# Reading an antibody interface on a Sorangium PRC-barrel protein

The surface this antibody Fv covers is a patch of short strands and loops, with small hydrophobic side chains in the middle and charged and polar ones around the rim. It belongs to a PRC-barrel domain-containing protein from Sorangium cellulosum. All structures and binding outcomes here are computational predictions, and none has been measured.

Target sequence: MRLTYEQDVRGHSVVDAEGSVIGEVEQLYLDSESMRLAGLRIKLRSEAAEVLGVQHGLFRAGFLDVPAEAIQSLGQAVVLRIQARTLLTPPVSGRPGSPS

Starting Fv: VH: QVQLVQSGSELKKPGASVKVSCKASEYTSTNYIMNWVKQAPGQGFEWMGWIITDNGVPTYAQGFTGRFVFSLDTSVSTAYLQISSLKAEDTATYYCANRRRGALYYWGQGTTVTVSS VL: DVVMTQTPPSLPVNPGEPASISCRSSQSLDGEYYPTFLHWYLQKPGQSPQLLIYKVSNRASGVPDRFSGSGSGTDFTLKISWVEAEDVGVYFCSQSSVLSSTFGGGTKLEIK

Predicted structure:
Amino acid sequence: MRLTYEQDVRGHSVVDAEGSVIGEVEQLYLDSESMRLAGLRIKLRSEAAEVLGVQHGLFRAGFLDVPAEAIQSLGQAVVLRIQARTLLTPPVSGRPGSPS
Amino acid sequence: QVQLVQSGSELKKPGASVKVSCKASEYTSTNYIMNWVKQAPGQGFEWMGWIITDNGVPTYAQGFTGRFVFSLDTSVSTAYLQISSLKAEDTATYYCANRRRGALYYWGQGTTVTVSS
Amino acid sequence: DVVMTQTPPSLPVNPGEPASISCRSSQSLDGEYYPTFLHWYLQKPGQSPQLLIYKVSNRASGVPDRFSGSGSGTDFTLKISWVEAEDVGVYFCSQSSVLSSTFGGGTKLEIK
């Protein structure tokens, strides 16, 4: 098992499954019951926030929360196993959220 | 419409070093990663790894963690592959490629490095 | 590591005839909530590779509709409904499930 200092993960670039650099790690979330990683908060690049439809502004960054299940690896770059837009697309009626 | 223009082919002796450049058009965004791919003569492709064009953080494939260094000069939109202590087995064509939609969508023209005594 | 196996290694075809190339992965490339990252490339003689098909069945820009991709799980197929002289080259499948890439050994398409 490898231990990672939280400060060594903050600011790391986040790349989605299509190879898009969407932002950088802002915060880690822990599940307070299990003490395991629950997810990340991503500070989005303005271009990514625009494409994803996330509210942002000249002096206000956009954010995206990513569950731990969507994280492939936590290294010098954080790699997601899904496309970023999948995190914002609600499930189609009668089906789990489908990638498009 | 990304264009990737690589430096010219190189003839090198064993033990030397080479630095291959890959200049992206002015339209390249820091939204993507730059990949390096090796093709030995008459052979298929080996993915060597990628570099985040935003901050220059590299990721190396297994087998490319030693003598191979990826770097950037963002002021001129150029990625570099440096290979040190060249061996005959490094003789290959090296490609840079931008990943889009999960695929290696845009490719440079390739740079052939020949290592011979 | 995901191993990609292509068949056949060589494919001679008469002009105007169909062609089919198979690609098999050592493990399923399917995901429950994400697309299957299986791609096809063509390397024409003396050229760099070009993307033909991404994510199993999507044609890249400028690729004629006579090229189609299909498959799921571990078995994938590239079909050319009508082979033309400019289709000569080596075809490669590739997977990129975690932004790494592994490639098949290639299929050399030749005109008889």

Numbering is sequential along each chain, not Kabat or IMGT. Binder residues carry VH or VL, and unlabelled residues are the target's.

At the start, VH Ile33, VH Trp50, VH Ile52 and VL Leu99 surround Val15. VH Thr30, VH Asn31 and VH Asp54 engage Arg45, while VH Gly102 and VL Lys55 hold Glu18. Each variant is compared with the parent sequence, meaning the best design up to that point.

## 1. VL p.Pro35Asp

Predicted binding is stronger with this replacement. In CDR-L1, VL Pro35 rests against Gln83, whereas the aspartate loses that contact and sits near the like-charged Glu18. That looks unhelpful, but VL Lys55 now packs on Glu18, hydrogen-bonds to Gln83 and is no longer close to the positive Arg85. The benefit may therefore come through a better-placed lysine. VL Asp35 is carried forward.

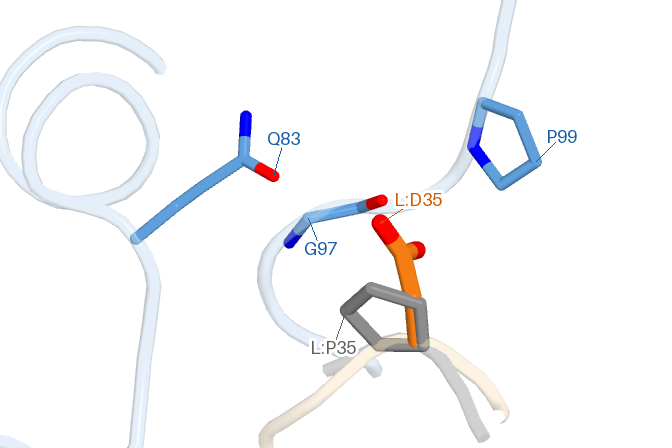
VL p.Pro35Asp near Gln83, Gly97 and Pro99, with the old side chain gray, the new one orange and target residues blue. Each close-up shows one of several predicted models, with close polar atoms joined by dashes; the discussion ignores those that don't recur across predictions.

## 2. VL p.Ser101Lys

This replacement is predicted to be severely damaging. VL Ser101 in CDR-L3 has no steady target contact, and the lysine variant cannot be placed on the target with confidence. Contacts offer no explanation, though a long, charged side chain might disturb the loop or the pairing of VH and VL. The serine stays.

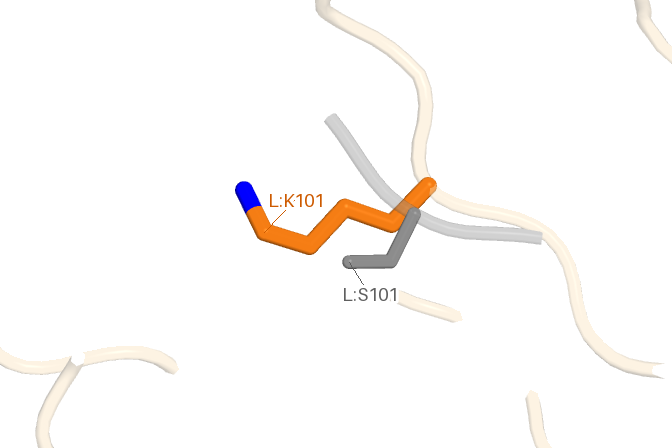
VL p.Ser101Lys laid onto the earlier design's pose, with no target residue close enough to draw.

## 3. VH p.Ile33Leu + VH p.Arg99Thr + VL p.Tyr34Thr

The combination is predicted to be tolerated, with essentially no change. VH Leu33 still packs on Val15 and Gly19 but lacks the isoleucine's backbone hydrogen bond to Gly19. VH Thr99, like the arginine, only grazes Glu18 and Gly19. VL Thr34 trades the tyrosine's glancing contacts for a hydrogen bond to Gln83.

VL Tyr33 gains a bond to Thr86, while CDR-H1 loses bonds to Val21 and Arg45. Gains and losses plausibly cancel, and the parent sequence stands.

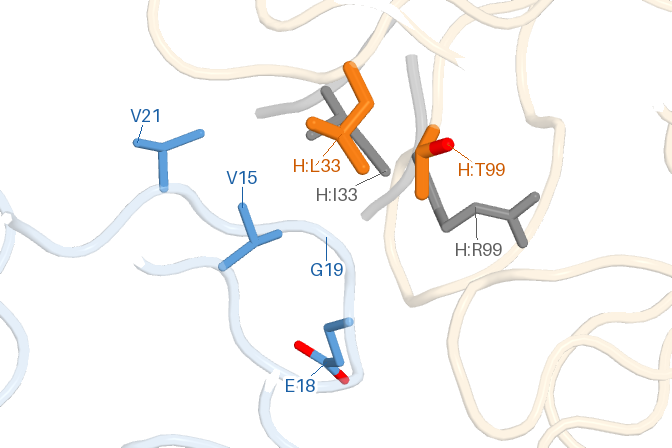
VH p.Ile33Leu and VH p.Arg99Thr with Val15, Glu18, Gly19 and Val21.

## 4. VH p.Arg99Phe + VH p.Gly102Tyr + VL p.Asp30Asn

The result is a large predicted loss, and no reliable binding pose emerges. In the parent sequence, VH Gly102 bonds backbone to backbone with Glu18, VH Arg99 skims the same loop, and VL Asp30 makes no steady contact. Aromatic rings may crowd the close approach of CDR-H3, but no replacement can be blamed individually. All are dropped.

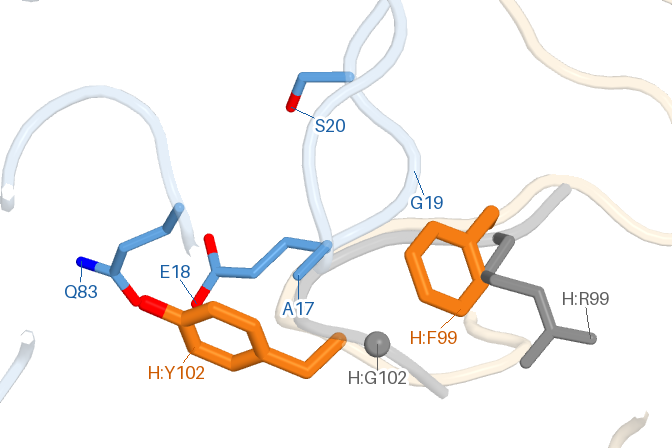
VH p.Gly102Tyr and VH p.Arg99Phe laid onto the earlier pose, beside Ala17, Glu18, Gly19, Ser20 and Gln83.

## 5. VH p.Asn31Asp + VH p.Arg101Asp + VL p.Tyr33Phe

Here the modelled interface deteriorates. VH Asn31 bonds to the Val21 backbone and to Arg45, yet its aspartate replacement holds neither, despite a charge that should suit arginine. VH Asp101 gives up a backbone bond to Glu18 and puts a negative charge beside it. VL Phe33 packs more firmly on Ile82, which apparently cannot make up the difference. None is kept.

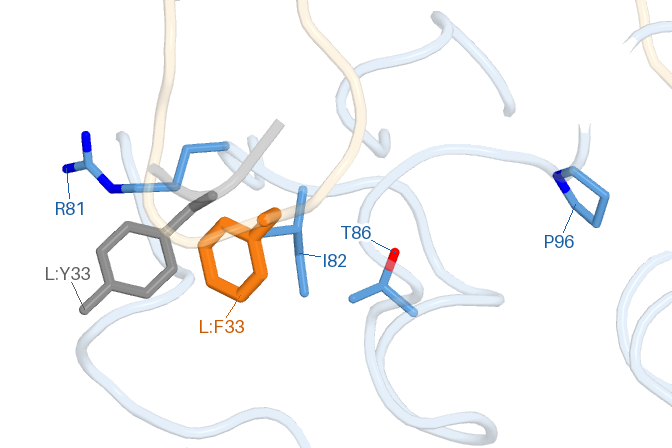
VL p.Tyr33Phe with Arg81, Ile82, Thr86 and Pro96.

## 6. VH p.Ile33Leu

On its own, this replacement is expected to reduce affinity. The leucine keeps Val15 but loses both the packing and the backbone bond at Gly19, and VH Thr30 and VH Asn31 lose hydrogen bonds to Arg45. Isoleucine branches closer to the backbone, which may help seat CDR-H1, so it stays. The result also suggests that the other replacements in variant 3 offset a cost.

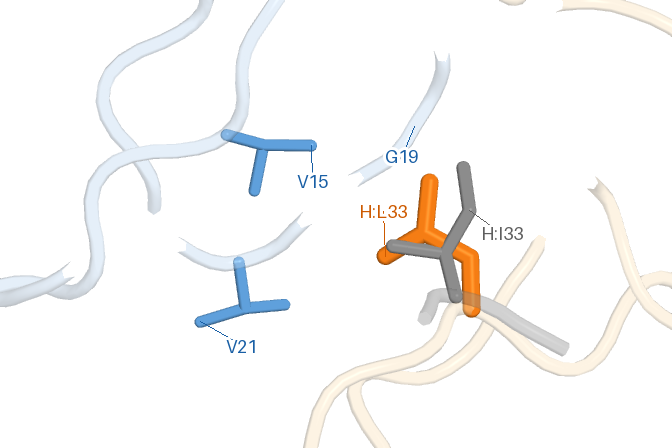
VH p.Ile33Leu with Val15, Gly19 and Val21.

## 7. VH p.Tyr32Met

Predicted binding is weaker. VH Tyr32 lies against Ser20, whereas methionine reaches toward Val21 and Arg45, and the whole pose shifts. The new packing comes at the expense of hydrogen bonds from VH Thr30 and VH Asn31 to this region. A rigid ring probably supports CDR-H1 better than a flexible chain, and the tyrosine is retained.

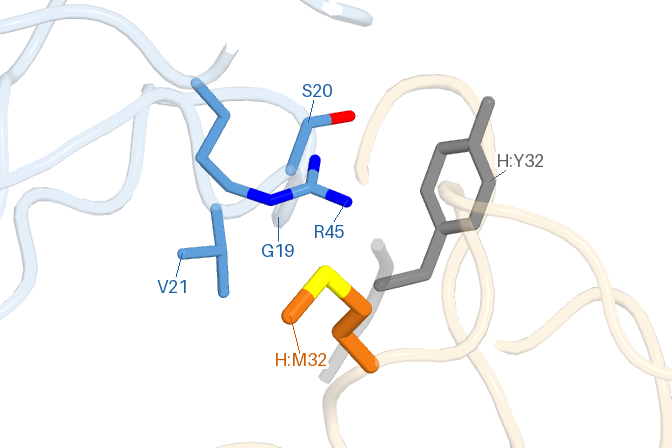
VH p.Tyr32Met with Gly19, Ser20, Val21 and Arg45.

## 8. VH p.Thr28Ile

The modelled interface is about as good as before. Neither side chain at this CDR-H1 position touches the target steadily, so the extra hydrophobic surface has no partner. Elsewhere, VL Asp35 takes over the Gln83 hydrogen bond from VL Lys55, and packing on Ser20 and Ala77 drops away without evident cost. The replacement is not adopted.

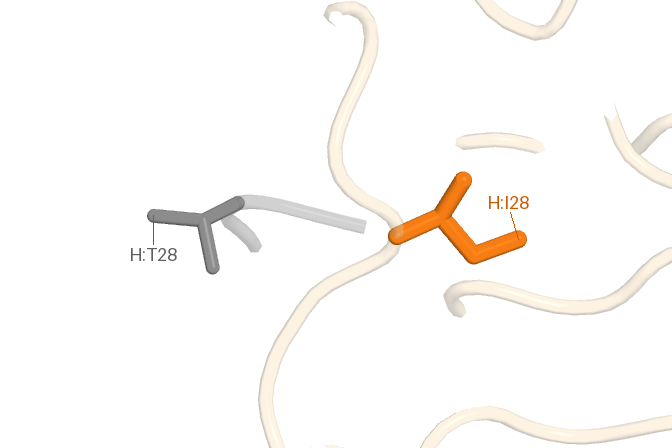
VH p.Thr28Ile with the old binder laid onto the new pose and no target residue near enough to draw.

## 9. VH p.Arg99Thr + VL p.Gly31Arg + VL p.Tyr34Thr

Together these are predicted to be advantageous. VH Thr99 packs on Gly19 and VL Thr34 on Ile82, where the larger originals make only marginal contact. VL Arg31 reaches a surface the glycine does not, lying along Arg81 and hydrogen-bonding to its backbone. VH Asp54 adds packing on Arg45, although VH Arg101 loses its backbone bond to Glu18.

Both threonines also appear in the neutral variant 3, so the difference could reflect adding VL Arg31, keeping VH Ile33, or both. All three replacements join the parent sequence.

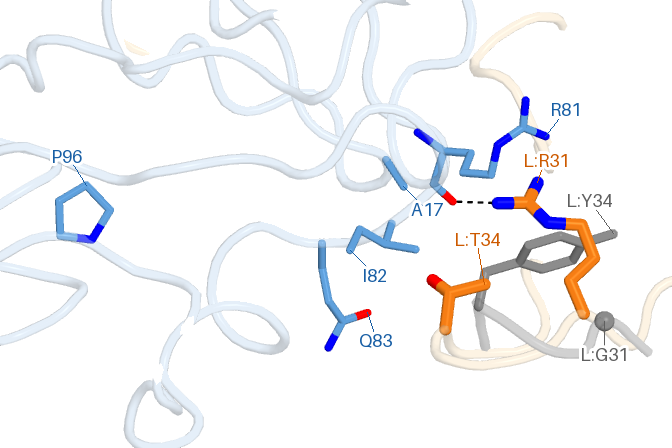
VL p.Tyr34Thr and VL p.Gly31Arg with Ala17, Arg81, Ile82, Gln83 and Pro96.

## 10. VH p.Asn55Asp

This change brings a predicted loss. Either residue hydrogen-bonds to Ser13 from CDR-H2, but with aspartate, VH Ile52 loses its packing on Ala77 and VH Asp54 its packing on Arg45. A second negative charge directly beside VH Asp54 may unsettle the loop. The neutral amide remains.

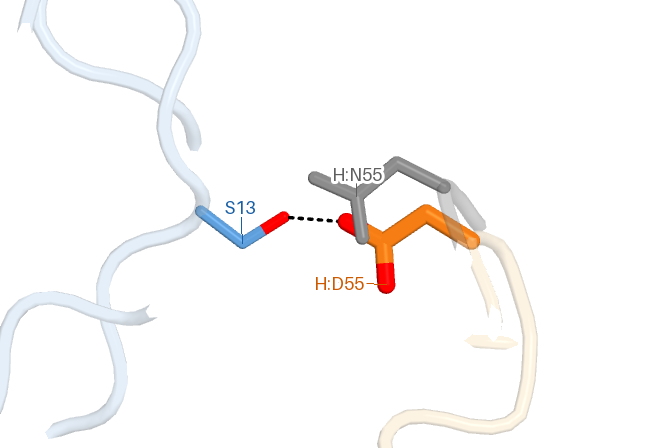
VH p.Asn55Asp with Ser13.

## 11. VH p.Arg101Asp + VH p.Gly102Asn + VL p.Phe37Leu

Predicted binding is much weaker, and the pose moves. VH Asp101 brings a like charge to Glu18, which the arginine only brushes. VH Asn102 bonds to the Arg81 backbone in place of the glycine's bond to Glu18. VL Leu37 also ends up on Arg81, leaving the phenylalanine's place on Ala17 and Glu18.

CDR-H1 loses bonds to Val21 and Arg45 too. Disturbing several contacts around Glu18 at once seems to dislodge the Fv, and the set is discarded.

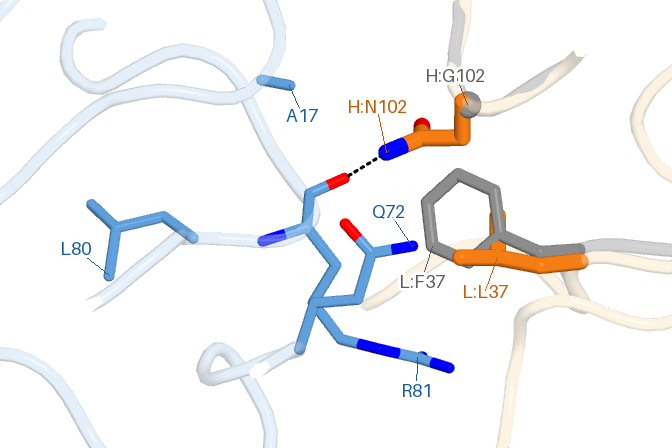
VH p.Gly102Asn and VL p.Phe37Leu, with the old binder laid onto the new pose, near Ala17, Gln72, Leu80 and Arg81.

## 12. VH p.Tyr32Trp + VH p.Val57His + VL p.Glu32Leu

This set is expected to reduce affinity. VH Trp32 loses the tyrosine's packing on Ser20 and merely grazes Gly19 and Val21. VH His57 scarcely reaches Gln76, where valine packs, and VL Leu32 loses the glutamate's faint contact with Ile82. Larger rings do not produce a closer fit here, though the individual costs are unresolved. The parent sequence is unchanged.

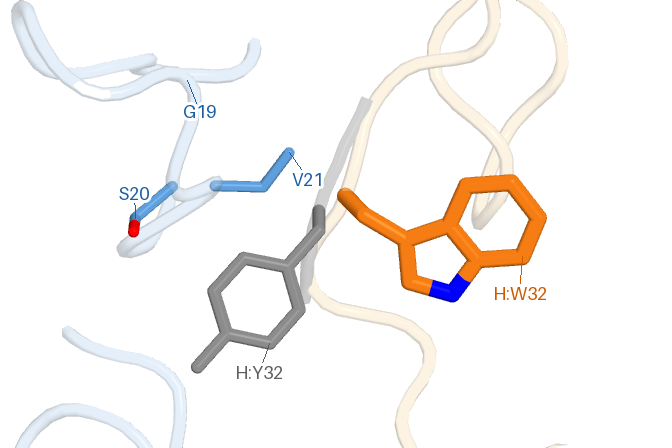
VH p.Tyr32Trp with Gly19, Ser20 and Val21.

## 13. VH p.Ile33Leu + VL p.Asp35Pro + VL p.Leu99Asn

The modelled interface deteriorates with this trio. VH Leu33 again lacks the backbone bond to Gly19. The restored VL Pro35 touches the target's Pro99 and gives up the aspartate's bond to Gln83. VL Asn99 leaves Val15 and Gly19 to bond with Ser73 and pack on Val79.

An amide is probably a poor cover for the hydrophobic centre, but the other two changes are already unfavorable in earlier comparisons, so its share is unknown. Nothing is carried forward.

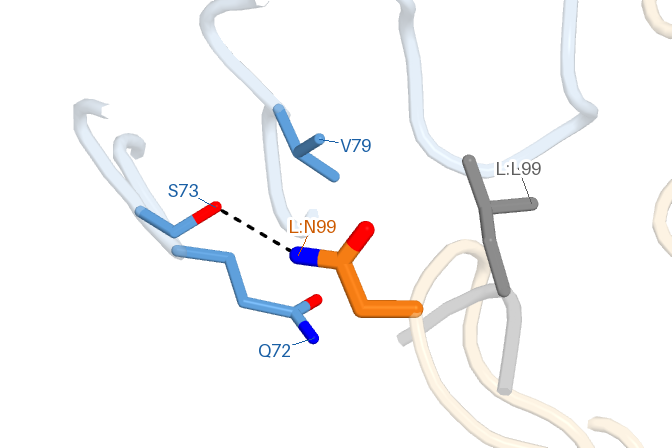
VL p.Leu99Asn, with the old binder laid onto the new pose, near Gln72, Ser73 and Val79.

## 14. VH p.Ser29Tyr

This replacement is expected to enhance affinity. Neither serine nor tyrosine makes steady target contact, and VL Arg31 even loses its bond to the Arg81 backbone, so contacts do not explain the gain. The ring might brace CDR-H1 from within the antibody, but that is conjecture. VH Tyr29 enters the parent sequence.

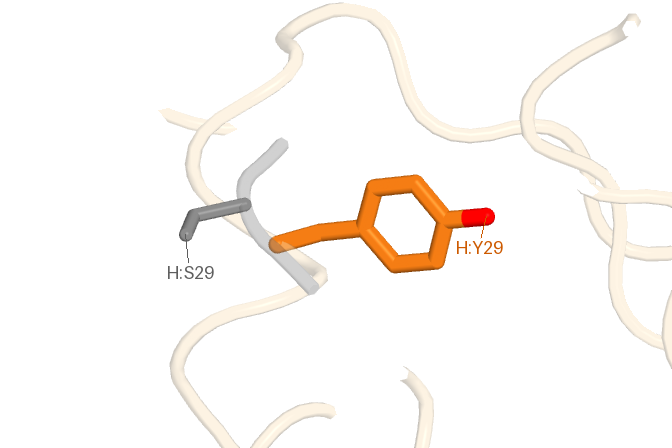
VH p.Ser29Tyr, with no target residue within drawing range.

## 15. VH p.Tyr32Met + VH p.Ile33Leu + VH p.Asp54Ser

The combination is predicted to be damaging. VH Met32 leaves Ser20, VH Leu33 keeps Val15 but leaves Gly19, and VH Ser54 forfeits the salt bridge and packing with Arg45. Bonds from VH Thr30 to Arg45 and from VH Asn31 to Val21 also disappear. A short, neutral serine cannot supply the aspartate's charge pairing, although its own cost is not isolated. The set is rejected.

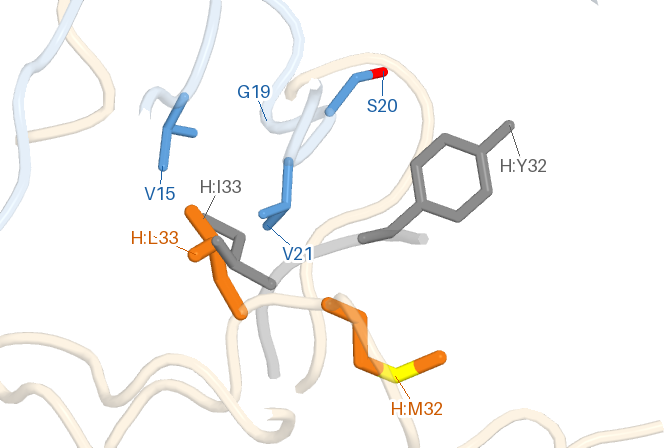
VH p.Ile33Leu and VH p.Tyr32Met with Val15, Gly19, Ser20 and Val21.

## 16. VH p.Tyr32Met

On the updated parent sequence, methionine again gives a predicted loss. It exchanges packing on Ser20 for slight contact with Gly19 and Val21, and VH Thr30 stops hydrogen-bonding to Arg45. New contacts from VL to Arg81 and Arg95 apparently do not compensate. This supports the inference that VH Tyr32 positions its neighbours, and it stays.

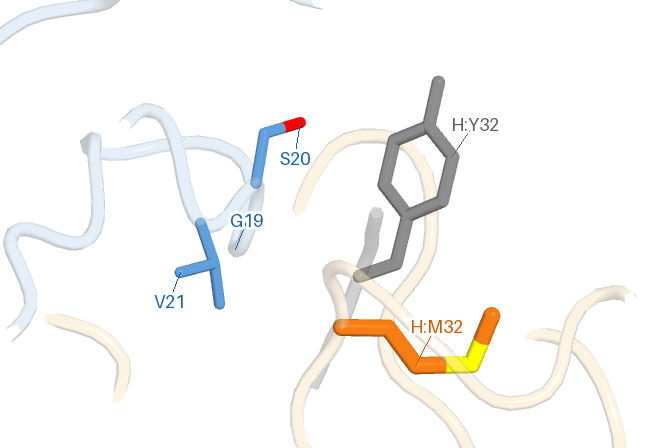
VH p.Tyr32Met beside Gly19, Ser20 and Val21.

## What the target wants from a binder

The best design is variant 14, carrying VH p.Ser29Tyr + VH p.Arg99Thr + VL p.Gly31Arg + VL p.Tyr34Thr + VL p.Pro35Asp. Its interface is confidently modelled, and predicted binding is much stronger than at the start.

Final Fv: VH: QVQLVQSGSELKKPGASVKVSCKASEYTYTNYIMNWVKQAPGQGFEWMGWIITDNGVPTYAQGFTGRFVFSLDTSVSTAYLQISSLKAEDTATYYCANTRRGALYYWGQGTTVTVSS VL: DVVMTQTPPSLPVNPGEPASISCRSSQSLDREYTDTFLHWYLQKPGQSPQLLIYKVSNRASGVPDRFSGSGSGTDFTLKISWVEAEDVGVYFCSQSSVLSSTFGGGTKLEIK

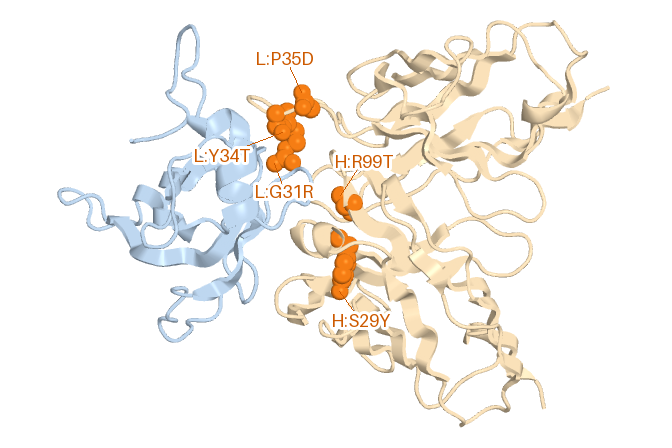
The final complex, with the target pale blue, the binder pale orange and side chains that differ from the start as orange spheres.

The predictions favor hydrophobic cover over Val15, Val21, Ala77 and Val79, supplied by VH Ile33, VH Trp50, VH Ile52 and VL Leu99. In CDR-H1 they prefer isoleucine to leucine at VH 33, and tyrosine at both VH 29 and VH 32.

At the rim, the favored design meets Arg45 with hydrogen bonds from VH Thr30 and VH Asn31 and a negative charge from VH Asp54, while neutral VH Asn55 bonds to Ser13. Glu18 gets the backbone of VH Gly102, the ring of VL Phe37 and the positive charge of VL Lys55. VL Asp35 is favored despite its charge. Compact threonines at VH 99 and VL 34, with VL Arg31 now bonding to Gln72, are supported only as a group.

The models argue against lysine at VL 101, aspartate at VH 55 and methionine at VH 32. On evidence from combinations alone, they also discourage a side chain at VH 102 or an acid at VH 101. Above all, they favor keeping the close backbone pairing along Glu18 to Val21, since contacts gained elsewhere seldom make up for losing it.